Side-chain replacements in a minibinder for a DUF2383 domain-containing protein

The surface that the binder covers is a mostly helical patch on a DUF2383 domain-containing protein from Gammaproteobacteria. Phenylalanines and leucines form its nonpolar center, and charged residues, mainly acidic, line the rim.

Target sequence: MSVLRSDLQVALDDLHVALMASADDYRDAAEFVSDDTVKELFVQIAEKRQVLAQSAEKAIRASDDLPSAPDPDRQTGQHFLQRLEAAFSADQTVEIIEQRLTEESQLEQLVSAAEMSVMDKEYPSLRPDCLKSIKEAREELDRAKKRQ

Starting binder sequence: SDEEIRAIMKSIARQFYDKILEEAREEAPNLTEEEIEELVEEILEEMREKLEEELAEHVPDDDEERREIIDKIFDRIREALLKLFRHFRRRRQ

Structure prediction before any mutation:
């Protein structure tokens, strides 16, 4: 049992997996959305999520752990279903933006969970930086939706 | 109405979701690119046939504008299907 991860290692890996998935989700959505301004916004958010994921990865490796990645088959299935829901929508771009907003809420819940606070002592900026990125993404997504 | 057509199409797509995902996982690794394109067109034809049955029962009036909307939706579904099948093909390749 001493080979099991600590609470810190579990929290860091869960955060890393969620941030990588967020970046992948935005890249997929950017490929599917037809509006060029929205596509560019999604690419910019994906890049920011990748940078945050790299910060989590550094913390994981500093704890003598190895980072996990999201399951690519599960991600692809999720992206397929999201693309189908968008295709049937009266306004595909609005639906895709709303899908991103839903995922931002899910990411915020994960980052804010009580279990994740274990990282705050050693990594005091990591969760706040994630929450700042989420807040900024919501603001940009809301603005993009209103322009539709 | 346009809302009825979209609701019917969504219902039809839901009938196909699990079968499509299973076929992509199990069959795509064994297919060439050309065979994937053929299979995707077969799936779209089945979905279109089911849609025509449902429209004949519930919205029998047909016009060119409705057909154009449906065609555009199927073009987007084709994109999603191709990406799905190509993903599972690449994992074998």
């Amino acid at each position: 049992m001493s080979v099991l991860r600590s609470d810190l290692q579990v929290a860091l890996d869960d955060l890393h997996v969620a941030l990588m998935a967020s970046a992948d989700d935005y890249r997929d959505a950017a490929e599917f959305v037809s509006d060029d301004t929205v596509k560019e916004l999604f690419v910019q958010i994906a890049e920011k999520r990748q940078v945050l994921a790299q910060s989590a990865e550094k913390a994981i490796r500093a704890s003598d752990d190895l980072p996990s990645a999201p399951d690519p088959d599960r991600q692809t299935g999720q992206h397929f279903l999201q693309r189908l829901e968008a295709a049937f929508s009266a306004d595909q771009t609005v639906e895709i933006i709303e899908q991103r907003l839903t995922e931002e809420s899910q990411l915020e819940q994960l980052v804010s969970a009580a279990e994740m606070s274990v990282m705050d002592k050693e990594y005091p900026s990591l969760r706040p930086d994630c929450l700042k990125s989420i807040k900024e993404a919501r603001e940009e997504l809301d603005r993009a939706k209103k322009r539709q | 109405s346009d809302e009825e057509i979209r609701a019917i199409m969504k219902s039809i797509a839901r009938q196909f979701y699990d079968k499509i995902l299973e076929e992509a996982r199990e069959e795509a690794p064994n297919l060439t690119e050309e065979e994937i394109e053929e299979l995707v067109e077969e799936i779209l034809e089945e979905m279109r046939e089911k849609l025509e049955e449902e429209l004949a029962e519930h919205v029998p009036d047909d016009d060119e504008e409705r057909r154009e909307i449906i065609d555009k939706i199927f073009d987007r579904i084709r994109e999603a299907l191709l990406k799905l099948f190509r993903h599972f093909r690449r994992r074998r390749q």

The 93-residue binder lays helices 1 and 3 across target Phe80, Leu81, Leu84 and Phe88, with target Asp28, Glu31, Asp73, Arg83 and Glu85 around them. All structures and binding effects here are model predictions, and experiments might show otherwise. Each mutant is made from the reference, the best design so far, and compared with it. Replacements always refer to the binder.

1. According to the structural model, combining I77L, A80L and L81W greatly decreases binding. In the reference, binder Ile77 lies against target Leu84 and Phe88, Ala80 against target Phe80 and Arg83, and Leu81 against target Phe80. The mutant cannot be placed reliably on the target, so its contacts are unknown. Added bulk may overcrowd the center, but no single replacement can be blamed.

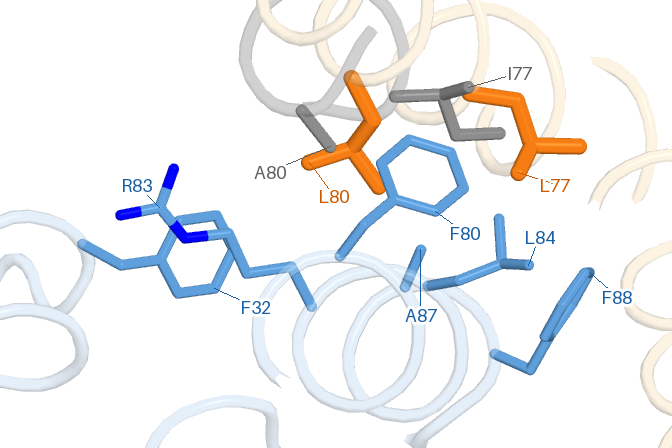
A80L and I77L near target Phe80, Arg83, Leu84 and Phe88, with old side chains gray, new ones orange and target residues blue. Throughout, dashed lines are the polar contacts of just the one model drawn; the text follows the consensus of the predictions, so the two can differ.

2. Predicted binding by the R14E, A80G, K83M mutant trails that of the reference. Binder Glu14 gives up the arginine's salt bridge to target Glu85, and binder Tyr17 loses its hydrogen bond there. Gly80 only grazes target Phe80. Met83 trades the lysine's salt bridges with target Asp28 and Glu31 for nonpolar contact with target His79, Phe80 and Arg83, which apparently cannot offset the combined losses.

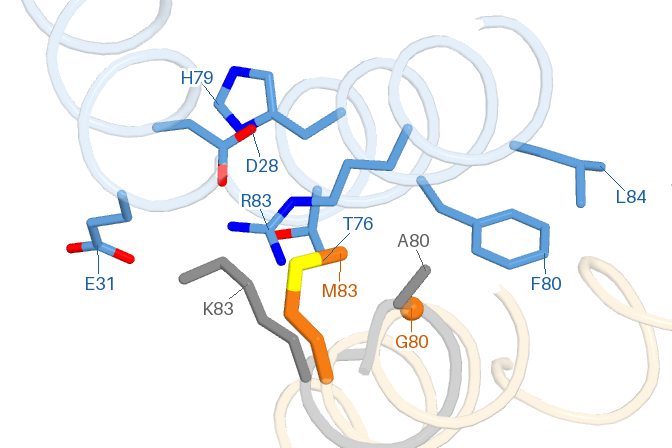
K83M and A80G with target Asp28, Glu31, His79, Phe80 and Arg83.

3. Y17F is expected to make the binder less sticky toward the target. The tyrosine, on helix 1, touches target Leu81 and Leu84 and hydrogen-bonds to target Glu85. Phenylalanine lacks the hydroxyl and settles against target Phe80 and Leu81, while binder Arg14 also loses its salt bridge to Glu85. Both the polar losses and the altered packing could contribute.

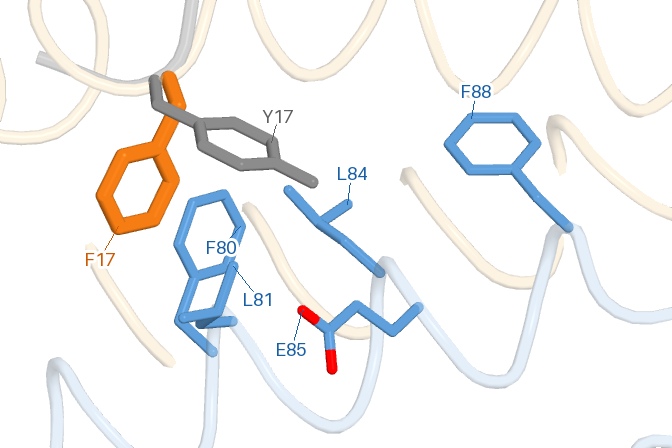
Y17F with target Phe80, Leu81, Leu84 and Glu85.

4. In the model, A80I decreases binding. The alanine on helix 3 meets target Phe80 and Arg83, and isoleucine reaches these plus target Phe32 and Leu84. More contact is therefore no guarantee of a better fit. A β-branched side chain may be too bulky where the helices approach closely.

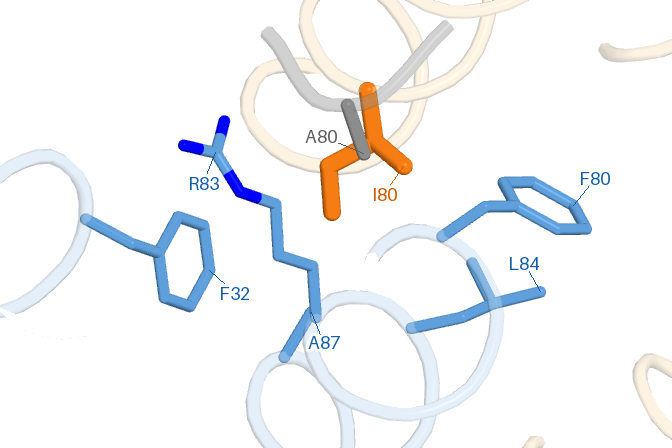
A80I with target Phe32, Phe80, Arg83 and Leu84.

5. Computed binding by the E79W mutant falls far short of the reference. The glutamate on helix 3 just brushes target Phe32, whereas tryptophan spreads over target Glu31, Phe32 and Arg83. Binder Arg76 meanwhile loses its hydrogen bond to the Phe32 backbone, suggesting that the large ring disturbs this edge of the interface.

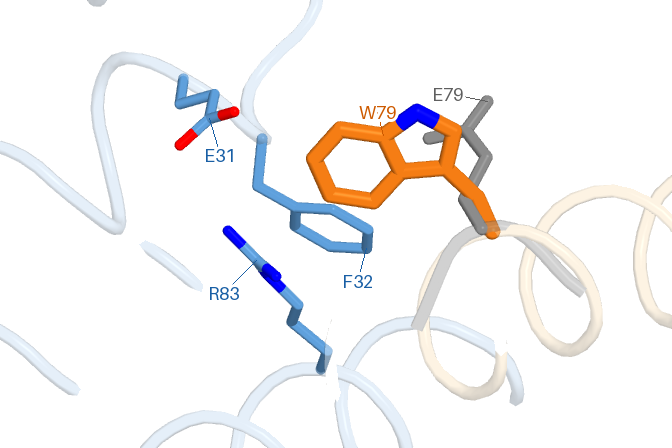
E79W with target Glu31, Phe32 and Arg83.

6. K10R renders the binder stickier in the prediction. Like the lysine, this helix 1 arginine forms a salt bridge with target Glu85 and rests on target Phe88, but it also lies against Glu85. Its broad guanidinium group may suit that acidic and aromatic corner better, even though binder Arg14 and Tyr17 lose their polar links to Glu85. This mutant becomes the reference.

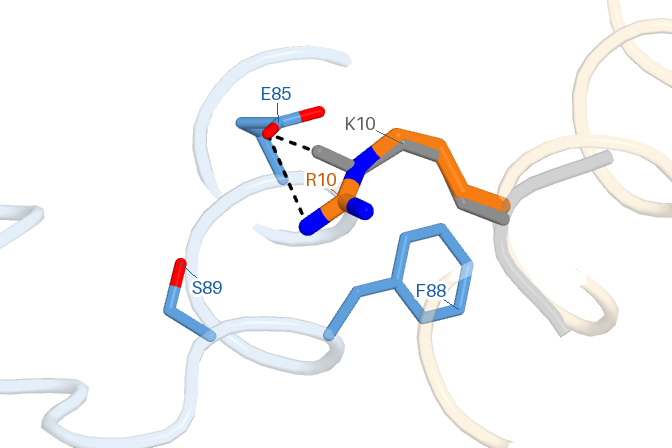
K10R with target Glu85 and Phe88.

7. A80I, now alongside Arg10, greatly decreases modelled binding. Isoleucine again extends the alanine's reach to target Phe32 and Leu84. Binder Arg14 and Tyr17 regain their links to target Glu85, but Arg10 no longer nestles against it, and binder Leu84 leaves target Thr76. Changes so far apart suggest that bulk at position 80 shifts the whole binder.

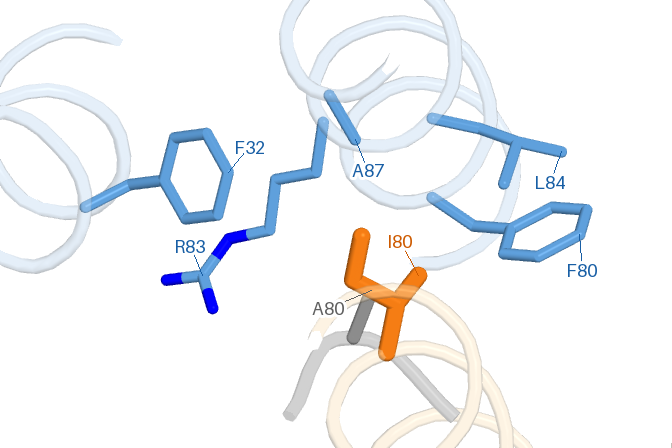
A80I with target Phe32, Phe80, Arg83 and Leu84.

8. With Y17F added to the Arg10 design, predicted binding lags behind the reference. The ring again moves from target Leu81 and Leu84 to Phe80 and Leu81. This time the tyrosine has no hydrogen bond to lose, so altered packing is the likelier explanation. Binder Arg10 also loses its close fit against target Glu85, and binder Leu84 its contact with target Thr76.

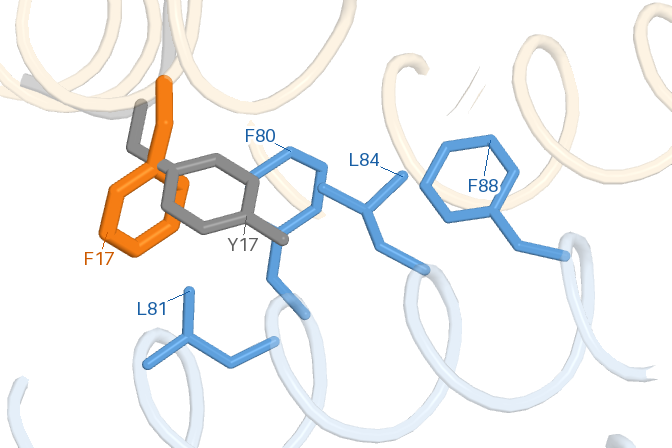
Y17F with target Phe80, Leu81 and Leu84.

9. Together, I73Y, K83D and R91I are predicted to leave the binder much less sticky. Tyr73 keeps the isoleucine's contact with target Phe88. Asp83 pairs with target Arg83 but abandons target Asp28 and Glu31, and Ile91 loses the arginine's salt bridge to target Asp73. On helix 1, binder Arg10 parts from target Glu85 as Arg14 takes its place. The individual costs cannot be separated.

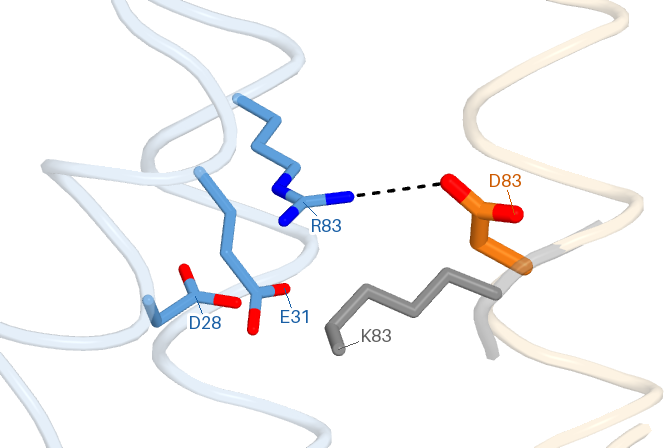
K83D with target Asp28, Glu31 and Arg83.

10. According to the model, A13V sharply decreases binding. Alanine and valine both touch target Phe88, but with valine on helix 1, neighboring binder Met9 loses that ring and binder Arg76 loses its hydrogen bond to the target Phe32 backbone. The extra methyl groups probably act as a wedge, which restored links from binder Arg14 and Tyr17 to target Glu85 do not make up for.

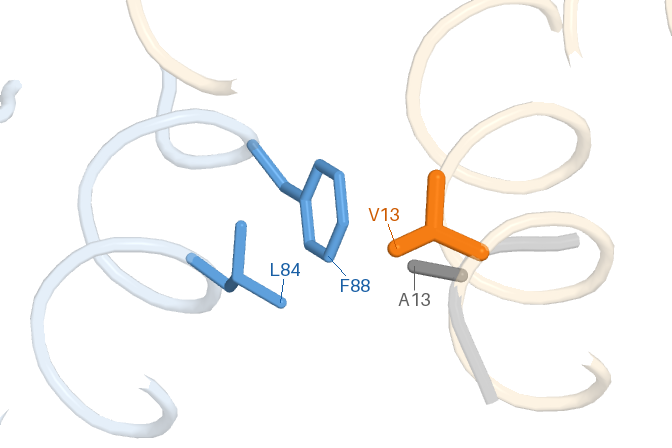
A13V with target Leu84 and Phe88.

11. Predicted binding by the K83E mutant is far below that of the reference. The lysine sits near the like charge of target Arg83, and glutamate turns that encounter into a salt bridge. However, it forfeits the bridges to target Asp28 and Glu31, and binder Arg76 leaves target Phe32. A negative charge near those acids plausibly costs more than the new pairing returns.

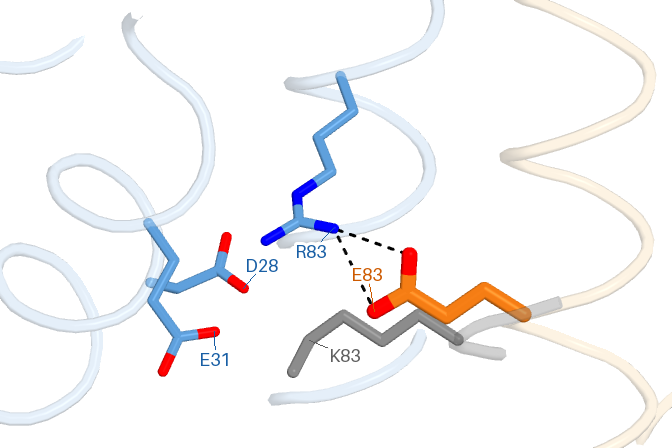
K83E with target Asp28, Glu31 and Arg83.

12. The combination of R10E, I77L and F88Y makes the binder far less sticky in the model. Glu10 loses the arginine's hold on target Glu85 and scarcely reaches target Phe88. Leu77 still meets target Leu84 and Phe88, and Tyr88, like the phenylalanine before it, meets target Asp73. Charge reversal beside Glu85 is the obvious suspect, although it is not tested alone.

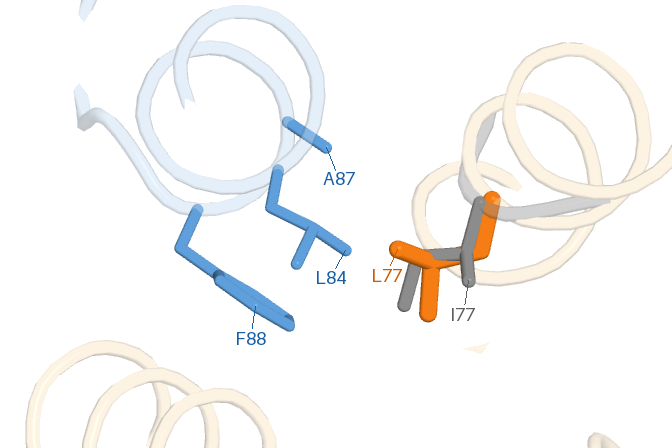
I77L with target Leu84, Ala87 and Phe88.

13. The model predicts that R76S, I77Y and E79D together greatly decrease binding. In the reference, binder Arg76 hydrogen-bonds to target Gln92 and the Phe32 backbone, Ile77 covers target Leu84 and Phe88, and Glu79 touches target Phe32. No dependable arrangement emerges for the mutant. Shortening the edge residues while enlarging a central one may remove support and add crowding at once.

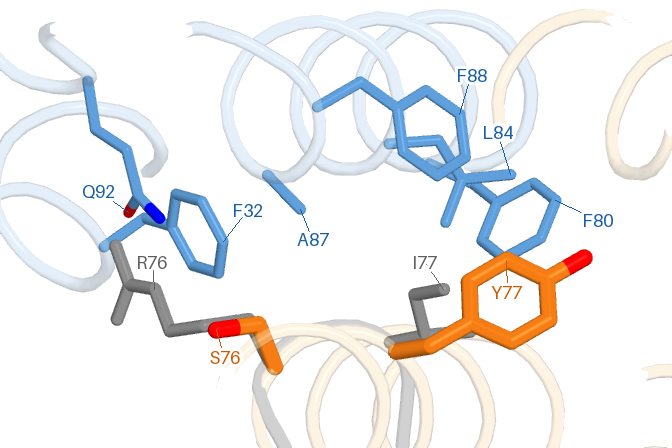
I77Y and R76S, with the mutant laid onto the earlier design's pose, near target Phe32, Leu84, Phe88 and Gln92.

14. Computed binding by the I77W mutant trails the reference by a wide margin. Tryptophan touches the same target Leu84 and Phe88 as isoleucine, gaining no new partner for its size. Binder Tyr17 shifts from target Leu84 to Phe80, and binder Arg76 loses its hydrogen bond to the target Phe32 backbone. The ring seems to displace its neighbors.

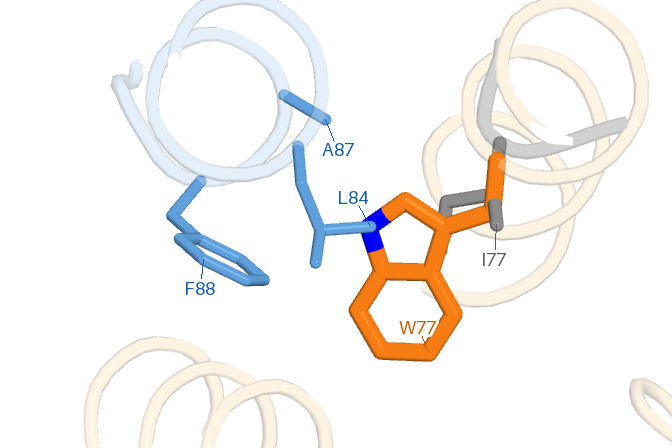
I77W with target Leu84, Ala87 and Phe88.

15. R6L, Y17F and E79A together are expected to make the binder much less sticky. Leu6 stays near target Phe88 and Ala90 but cannot reproduce the arginine's hydrogen bond to the target Ser89 backbone. Phe17 exchanges target Leu84 for Phe80, Ala79 falls out of reach of target Phe32, and binder Arg10 loses its salt bridge to target Glu85. Any of these could contribute.

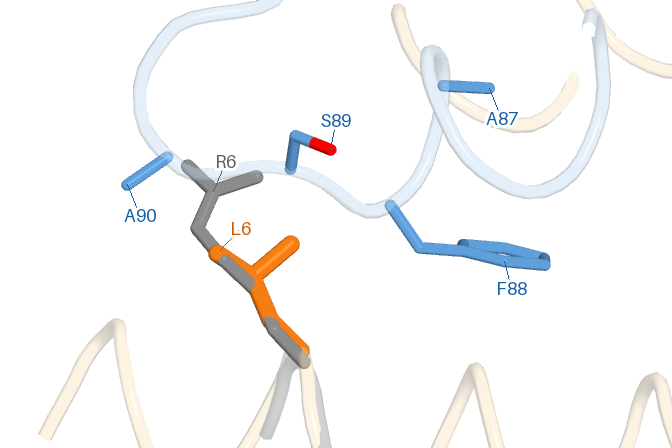
R6L with target Phe88, Ser89 and Ala90.

16. In the structural model, combining Y17F, R25K and K83W increases binding. Trp83 gives up the lysine's salt bridges to target Asp28 and Glu31 but lies across target Thr76, His79, Phe80 and Arg83, with no charge to repel that arginine. Lys25 forms a salt bridge with target Asp73, where Arg25 had no lasting contact. Phe17 now reaches target Phe80 while keeping Leu81 and Leu84. Since Y17F alone is unfavorable, its companions probably supply the gain or change how it fits. All three are carried into the new reference.

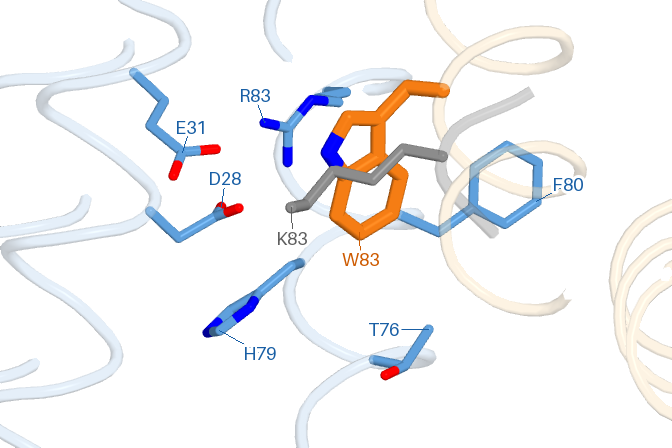
K83W with target Asp28, Glu31, Thr76, His79, Phe80 and Arg83.

17. Predicted binding by the R91L mutant surpasses that of the reference. Leucine, near the end of helix 3, keeps the contact with target Pro72 but drops the arginine's salt bridge to target Asp73 and hydrogen bond to target Thr76. Binder Arg92 takes over the salt bridge, binder Phe88 settles against Asp73, and binder Met9 rests on target Phe88. Leucine may suit the nonpolar proline while its neighbor supplies the charge. The replacement is kept.

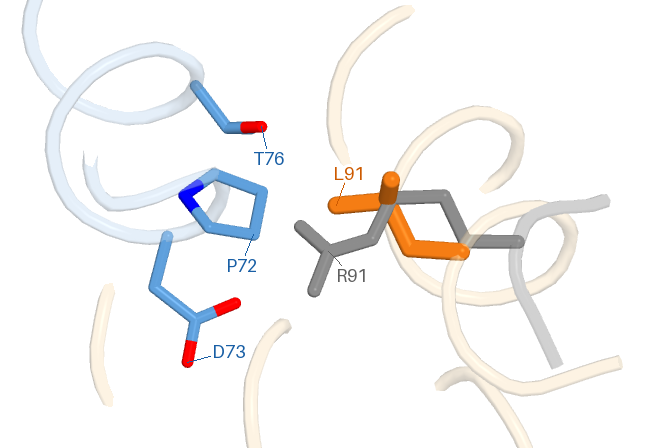
R91L with target Pro72, Asp73 and Thr76.

This last mutant is the best design overall. It carries K10R, Y17F, R25K, K83W and R91L, its interface is modelled with confidence, and its predicted binding far exceeds that of the start.

Final binder sequence: SDEEIRAIMRSIARQFFDKILEEAKEEAPNLTEEEIEELVEEILEEMREKLEEELAEHVPDDDEERREIIDKIFDRIREALLWLFRHFRRLRQ

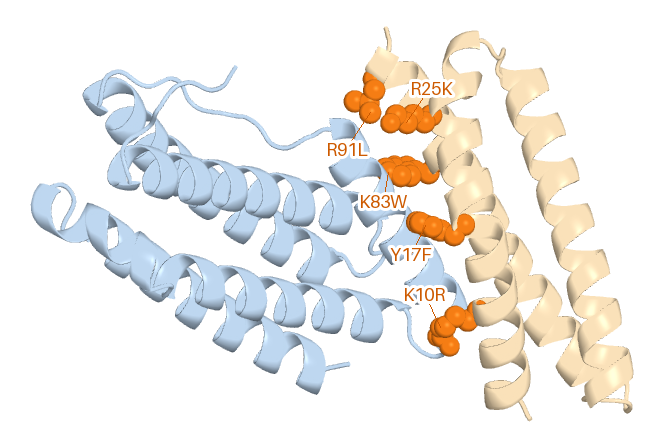
The final complex, with the target pale blue, the binder pale orange and side chains that differ from the start as orange spheres.

The predictions favor a close nonpolar fit over target Phe80, Leu81, Leu84 and Phe88. Binder Met9, Ala13, Ile73 and Ile77 surround target Phe88, while binder Phe17, Ile20, Ala80, Leu81 and Leu84 cover target Phe80. Positions 13 and 80 do best as alanine and position 77 as isoleucine. Position 17 is aromatic throughout, with phenylalanine favored only in the company of Lys25 and Trp83.

At the rim, the predictions favor positive partners for the target's acids: binder Arg10 and Arg14 for Glu85, and Arg92 for Asp73. Binder Arg6 and Arg76 hydrogen-bond to the target backbone from Ala87 to Ser89. Nonpolar side chains also have a place there, with leucine at 91 against target Pro72 and, as part of a combination, tryptophan at 83 over target His79 and Phe80. The changes to avoid, by these predictions, are added bulk at binder positions 13, 77, 79 and 80, and negative charge at 83 and probably at 10 and 14.